Scientist: The target is a carph-isopro domain-containing protein from Alphaproteobacteria.

Target sequence: MVRQSHIAQAPDMLSVFQKFDGIRPMAAKLGVPPSTVKSWHAKRFIPEWRRPAILAVAKDHGISLTEEEVVNVRPDAEAPAEDAAA

Starting minibinder sequence: SKKEEKKKEILEFGREFFKKNGIKDEKLFEEFLDEVLEIMESDEDFEEDDIDLGWARDKLEIFLEEKRRNA

Computed backbone of the complex, before any changes:
């Protein structure tokens, strides 16, 4: 069902992982193993205890990230393939 | 083996987490361990040095979230 296609045109539809430039850069910025971030990506779920740190780290790196984006993890957008999984 | 050491560490953490949260379902705990083992075998990016309490807690919370979604 693609009834949400009118929203998919926005350039800010990138996933949290894409906003951090991929799994390995995100892991490096957070100070956690890549396998940790990879599990969040695979399950599209970020544990609640991680979310404040992720929001804080995003702010420190000039990444525009909202609480909704970490709570309701969306799939990777088809735009740039910058998140080469490590 | 390093895999057995990791399993022991996750088991110890999971037992304490279940105890602290009042979860007494032994079968559920066994399912958690089995799923974590399968991830370790199939995850190409997995490294033994990645294990810490944060890693274990992340796996446990993801597992419990999936069980809640299926309840």

All structures and binding outcomes here are computed, not measured.

After p.Ile62Asn/p.Arg69Ala, how well does this binder bind?

Colleague: Probably less well than before, so the starting design remains the parent. In the binder's third helix, Ile62 rests against the target's Ser39, Lys43 and Phe45, while Arg69 only grazes the target. The candidate has no reliable bound structure. Polar asparagine may suit that patch poorly, but the two replacements cannot be separated.

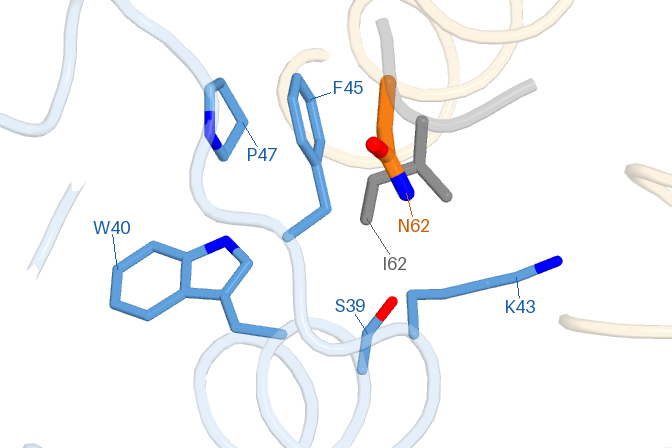
The p.Ile62Asn site near target Ser39, Lys43 and Phe45, with the old side chain gray, the new one orange and target residues blue. Dashes in these pictures mark polar contacts in a single prediction; some don't hold up in repeat predictions, and the text doesn't count them.

Scientist: Does p.Asp45Glu/p.Arg57His improve recognition of the target?

Colleague: Yes, predicted recognition improves, and this becomes the parent. The binder's loop residues 43 and 45 lose their salt bridges to target Lys38, and its Asp50 and Trp55 lose contacts with target Pro33 and Ser35, respectively. In the third helix, His57 lies against target Trp49 as arginine did, while Glu61 gains packing and a backbone hydrogen bond with target Glu48. That gain may outweigh the losses, though neither replacement can be credited alone.

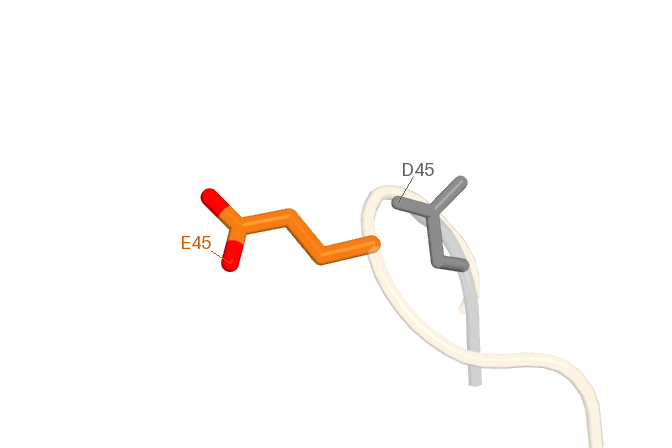
The p.Asp45Glu site, with the old binder laid onto the new pose and no target residue near enough to draw.

Scientist: Is binding better after p.Ile62Leu/p.Glu65Arg, or not?

Colleague: It's predicted to be far worse. In the parent, binder Ile62 meets target Lys43 and binder Glu65 meets target Phe45; the candidate cannot be placed with confidence. Leucine's different branching could spoil the fit, or arginine could be unwelcome near the target's positive Lys43 and Arg44.

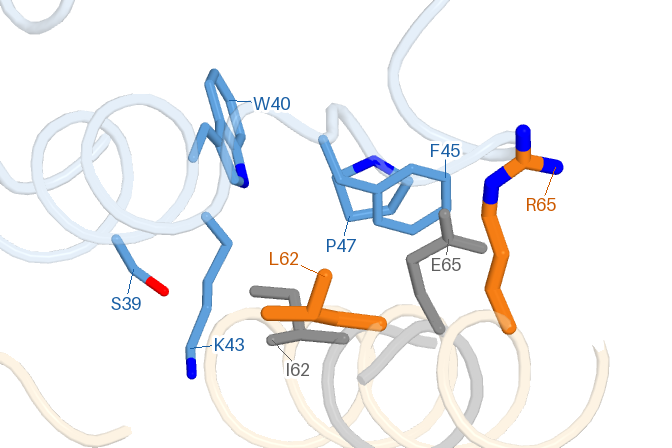
The p.Ile62Leu/p.Glu65Arg sites, with target Lys43, Phe45 and Pro47.

Scientist: How well does the binder do with p.Glu61Leu?

Colleague: Probably much less well. The parent's Glu61 lies against target Phe45, Pro47 and Glu48 and hydrogen-bonds to the Glu48 backbone. Leucine removes a pairing of negative charges, yet no dependable complex emerges. Its side chain cannot make that hydrogen bond, which suggests the bond matters more than the repulsion.

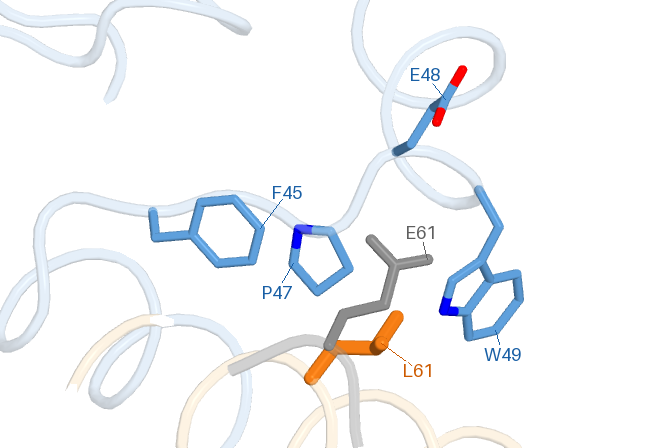
The p.Glu61Leu site, with target Phe45, Pro47, Glu48 and Trp49.

Scientist: Does p.Glu61Ile/p.Glu65Arg confer better recognition?

Colleague: No, predicted recognition worsens sharply, and the binding mode is unresolved. Isoleucine cannot bond to the backbone of target Glu48 either, and arginine reverses the charge beside target Phe45. Either could contribute.

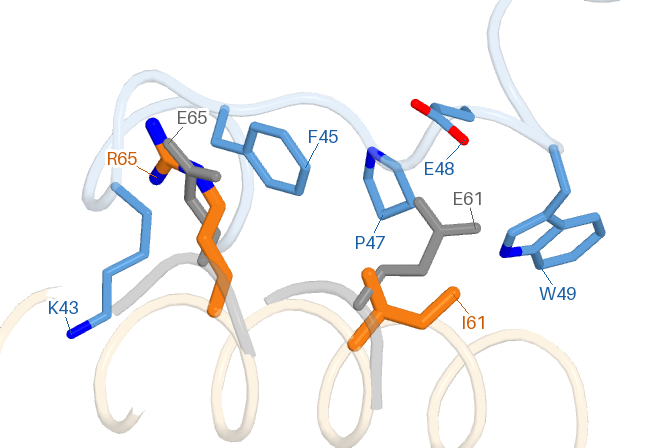
The p.Glu61Ile/p.Glu65Arg sites, with target Phe45, Pro47 and Glu48.

Scientist: Is binding better with p.Glu66Lys?

Colleague: No, it's expected to be worse. Glu66, in the binder's third helix, rests against target Lys43. Lysine puts a positive charge beside another, and repulsion is the likely cost. Binder Asp50 regains contact with target Pro33, but the parent stays ahead.

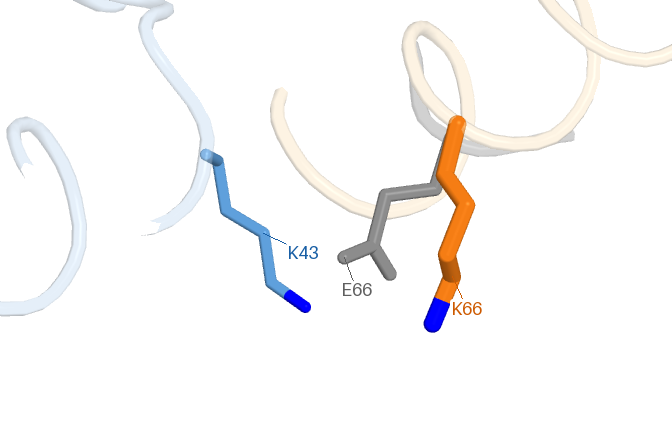
The p.Glu66Lys site, with target Lys43.

Scientist: After p.Gly54Arg/p.Glu61Val, how well does it bind?

Colleague: Probably far less well, with no trustworthy bound arrangement. Gly54, in the third helix, just brushes target Trp49 and Arg50, so arginine might crowd them or repel Arg50. Valine also gives up the group that bonds to target Glu48, so the cause is ambiguous.

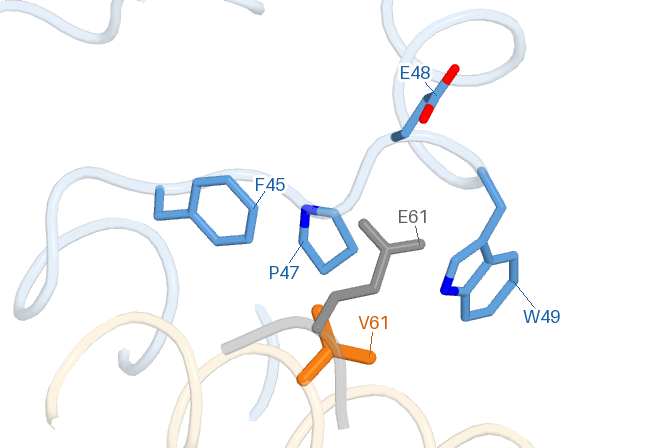
The p.Glu61Val site, with target Phe45, Pro47, Glu48 and Trp49.

Scientist: Does p.Asp50Glu improve recognition?

Colleague: Yes, it improves in the prediction, and this candidate is the new parent. Asp50, in the binder's loop, hardly reaches target Pro33, whereas glutamate settles against it. The charge is unchanged, so the extra methylene's reach probably explains the gain.

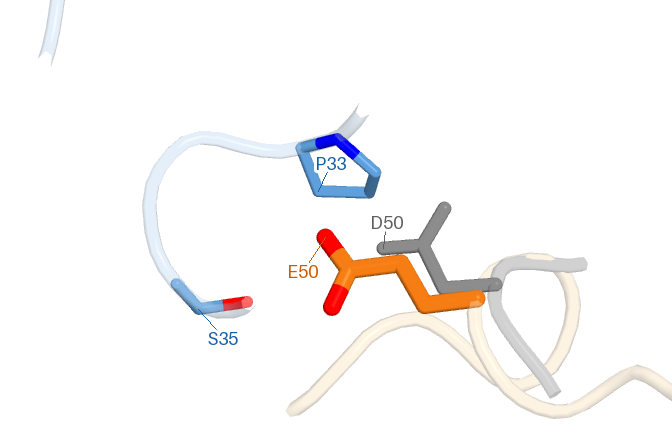
The p.Asp50Glu site, with target Pro33 and Ser35.

Scientist: Is binding better after p.Glu61Phe/p.Arg69Leu, or not?

Colleague: It's modelled as far worse. In this parent, binder Arg69 hydrogen-bonds to the backbone of target Lys43 and Arg44, as binder Glu61 does to that of target Glu48. Neither hydrophobic replacement can offer such bonds, which may be why no convincing complex appears.

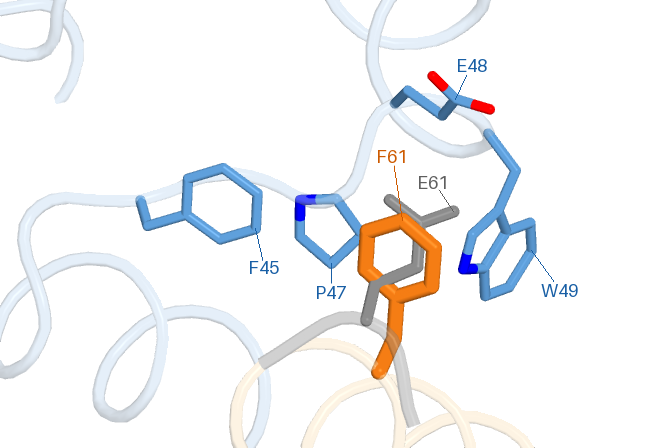
The p.Glu61Phe site, with target Phe45, Pro47, Glu48 and Trp49.

Scientist: How well does it bind after p.Asp58Glu?

Colleague: Probably much less well than the parent. Asp58, in the third helix, nestles against target Pro47 and Trp49, hydrogen-bonds to Trp49 and forms a salt bridge with target Arg50. Glutamate keeps the charge, yet the binder's placement becomes uncertain. This site seems to need the carboxylate at aspartate's shorter reach.

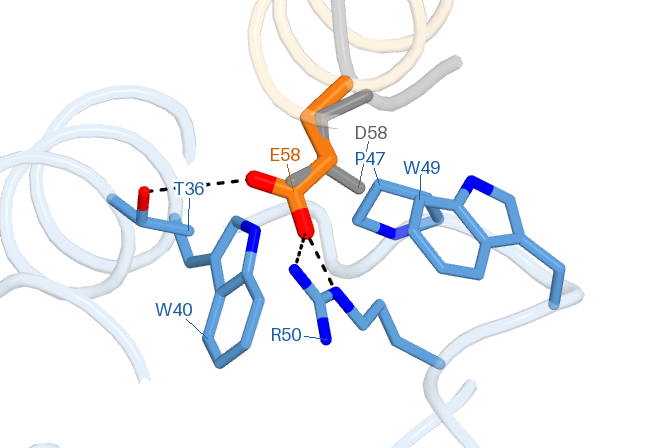
The p.Asp58Glu site, with target Trp40, Pro47, Trp49 and Arg50.

Scientist: Does p.Asp58Val give better recognition?

Colleague: No, computed recognition falls steeply, without a reliable pose. Valine is close to aspartate in size but can neither hydrogen-bond to target Trp49 nor pair with target Arg50. Being compact is apparently not enough.

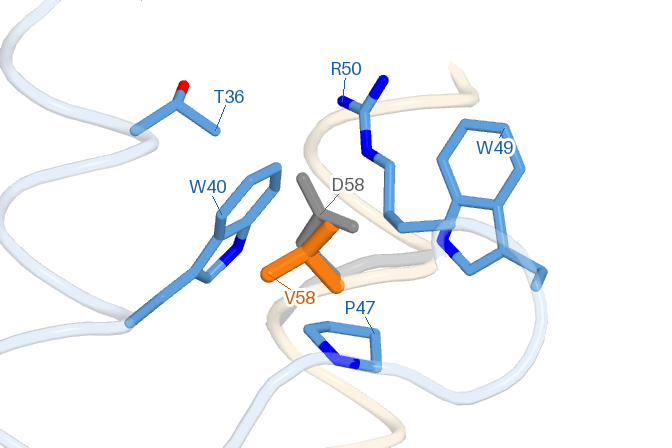
The p.Asp58Val variant laid onto the parent's pose, with target Trp40, Trp49 and Arg50.

Scientist: Is binding better with p.Glu61Thr/p.Glu66Gln?

Colleague: No, it's predicted to be much worse, and no clear binding mode remains. Threonine is polar but may be too short to reach the backbone of target Glu48. Neutral glutamine cannot keep the salt bridge that this parent's Glu66 makes with target Lys43. Their separate costs are unknown.

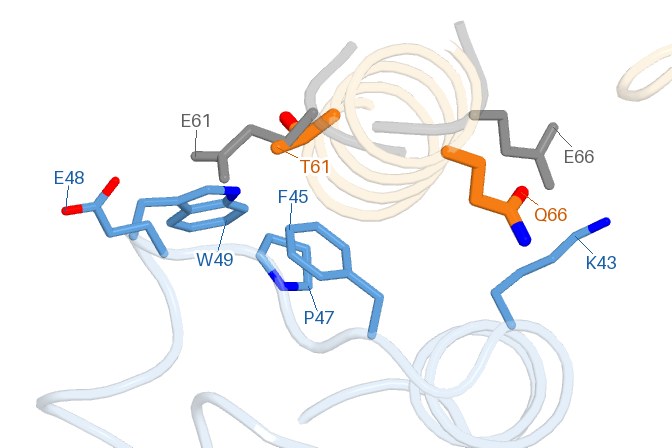
The p.Glu61Thr/p.Glu66Gln sites, with target Lys43, Pro47 and Glu48.

Scientist: After p.Glu50Asp/p.His57Gln, how well does the binder bind?

Colleague: Probably far less well. Asp50 still meets target Pro33, and Gln57 still meets target Trp49. Elsewhere, binder Glu61 stops packing against target Glu48, while binder Ile62 picks up target Ser39 and Pro47. Aspartate is already the less favored residue at 50, and histidine's ring may suit tryptophan better, but the contacts don't explain so large a drop.

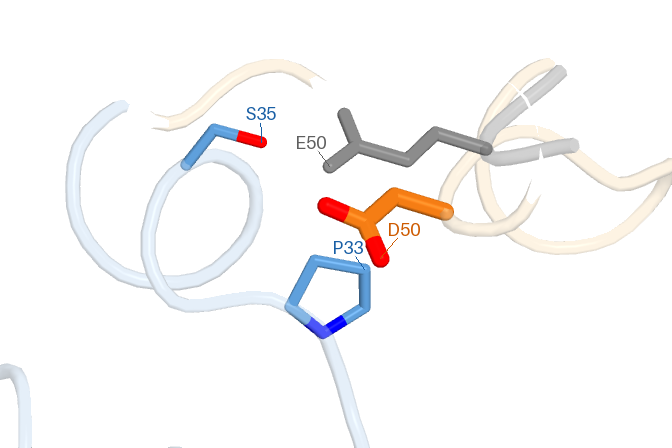
The p.Glu50Asp site, with target Pro33 and Ser35.

Scientist: Does p.Phe46Tyr/p.Gly54Pro confer improved recognition?

Colleague: Yes, predicted recognition improves, and both replacements pass into the parent. In the binder's loop, Phe46 has no lasting target contact, but Tyr46 leans on target Ser35. Pro54 sits against target Trp49, which glycine only skims, and binder Asp58 gains a hydrogen bond to target Trp40. Proline adds nonpolar surface and may stiffen the backbone, though its share of the gain is not isolated.

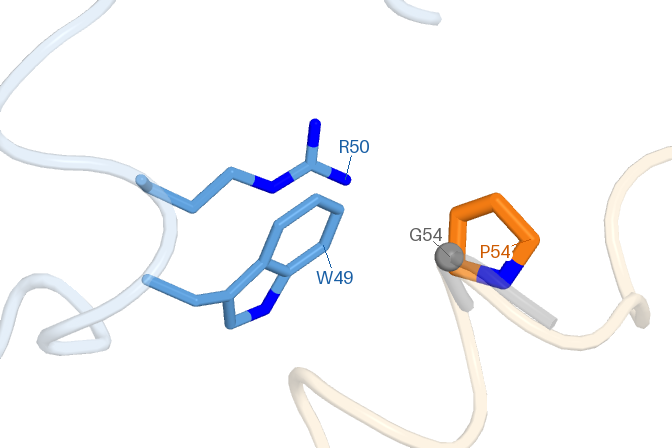
The p.Gly54Pro site, with target Trp49 and Arg50.

Scientist: Is binding better after p.Asp58Leu, or not?

Colleague: It's expected to be far worse, with no credible pose. The parent's Asp58 now bonds to target Trp40, Trp49 and Arg50. Tryptophans might look like good neighbors for leucine, but here they seem to want a hydrogen-bond acceptor.

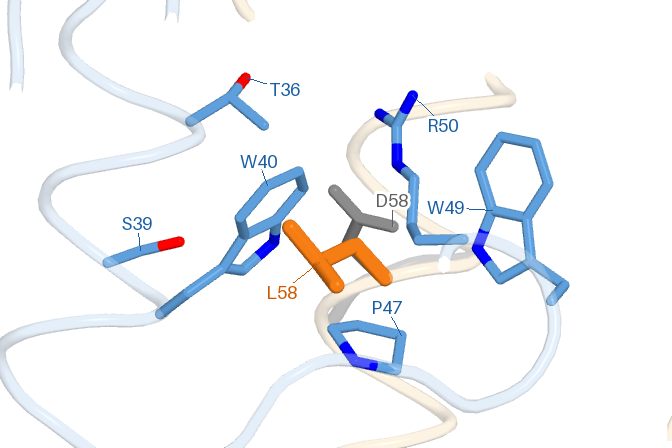
The p.Asp58Leu variant laid onto the parent's pose, with target Trp40, Trp49 and Arg50.

Scientist: How well does it bind with p.Glu61Ile/p.Arg69Tyr?

Colleague: Probably much less well, and the complex is poorly defined. The replacements remove the binder side chains that bond to the target backbone at Glu48, Lys43 and Arg44. Tyrosine's hydroxyl may be a poor substitute for arginine's several donor groups, although losing Glu61 could be enough by itself.

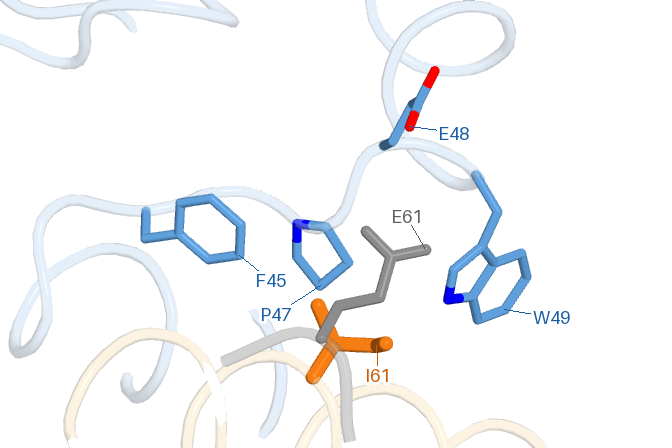
The p.Glu61Ile site, with target Phe45, Pro47, Glu48 and Trp49.

Scientist: Does p.Glu45Lys/p.Ile62Lys improve recognition?

Colleague: No, modelled recognition worsens greatly, leaving no dependable placement. Binder Glu45 only brushes target Ser35, whereas binder Ile62 fits against target Lys43 and Phe45. Lysine at 62 would trade a branched hydrophobic group for a positive charge beside Lys43. That is a plausible cause, but the loop's charge reversal may also count.

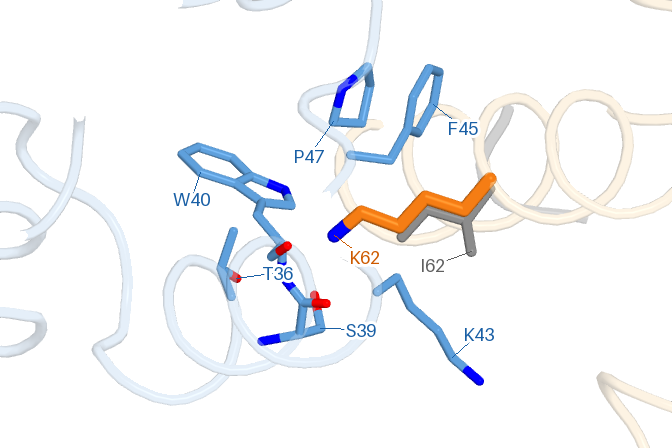
The p.Ile62Lys site, with the variant laid onto the parent's pose beside target Ser39, Lys43 and Phe45.

Scientist: Is binding better after p.Tyr46Phe/p.Glu61Asp?

Colleague: No, it's predicted to be far worse. Phe46 keeps the contact with target Ser35. Asp61 still touches target Pro47 but loses both packing and the backbone hydrogen bond with target Glu48. This suggests aspartate is too short, though a role for the missing tyrosine hydroxyl cannot be excluded.

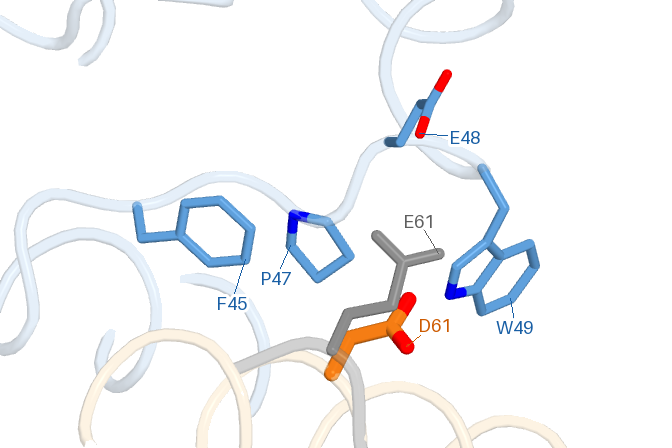
The p.Glu61Asp site, with target Phe45, Pro47, Glu48 and Trp49.

Scientist: After p.Glu50Gln/p.Asp58Ile, how well does this binder bind?

Colleague: Probably far less well, with no secure pose. The parent's Glu50 touches target Pro33 and hydrogen-bonds to target Ser35, which glutamine could in principle also do. Isoleucine cannot reproduce the polar bonds of Asp58, making it the likelier cause given the single replacements there.

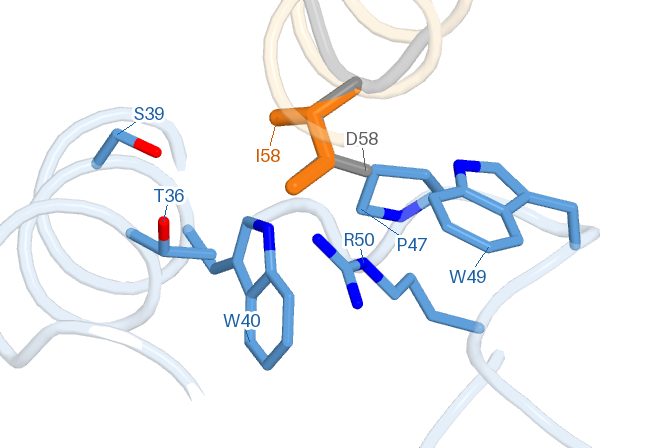
The p.Asp58Ile site, with the variant laid onto the parent's pose beside target Trp40, Trp49 and Arg50.

Scientist: Which design comes out best overall?

Colleague: The one carrying p.Asp45Glu/p.Phe46Tyr/p.Asp50Glu/p.Gly54Pro/p.Arg57His. It is predicted to bind far better than the start, and its interface is modelled with confidence.

Final sequence: SKKEEKKKEILEFGREFFKKNGIKDEKLFEEFLDEVLEIMESDEEYEEDEIDLPWAHDKLEIFLEEKRRNA

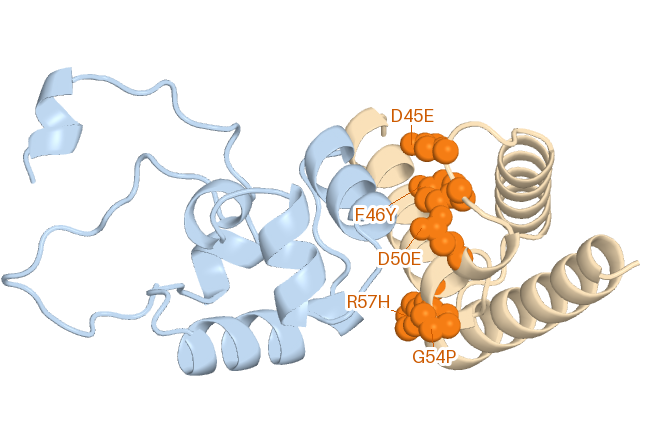
The whole final complex, with the target pale blue, the binder pale orange and side chains that differ from the start as orange spheres.

Scientist: What does this target want from a binder?

Colleague: The predictions favor a third helix with acids of particular lengths: aspartate at 58 for target Trp40, Trp49 and Arg50, and glutamate at 61 for the backbone of target Glu48. Binder Glu66 complements target Lys43. They also favor keeping binder Ile62, Glu65 and Arg69 along the target's Lys43 to Phe45 stretch, though that evidence comes only from paired replacements.

Around this core, they favor glutamate at 50 to reach target Pro33. Binder Pro54 and His57 against target Trp49, and Tyr46 against target Ser35, each belong to a favored pair. The things to avoid, by these predictions, are hydrophobic residues at 58 or 61, changing the length of either acid, and positive charge next to target Lys43.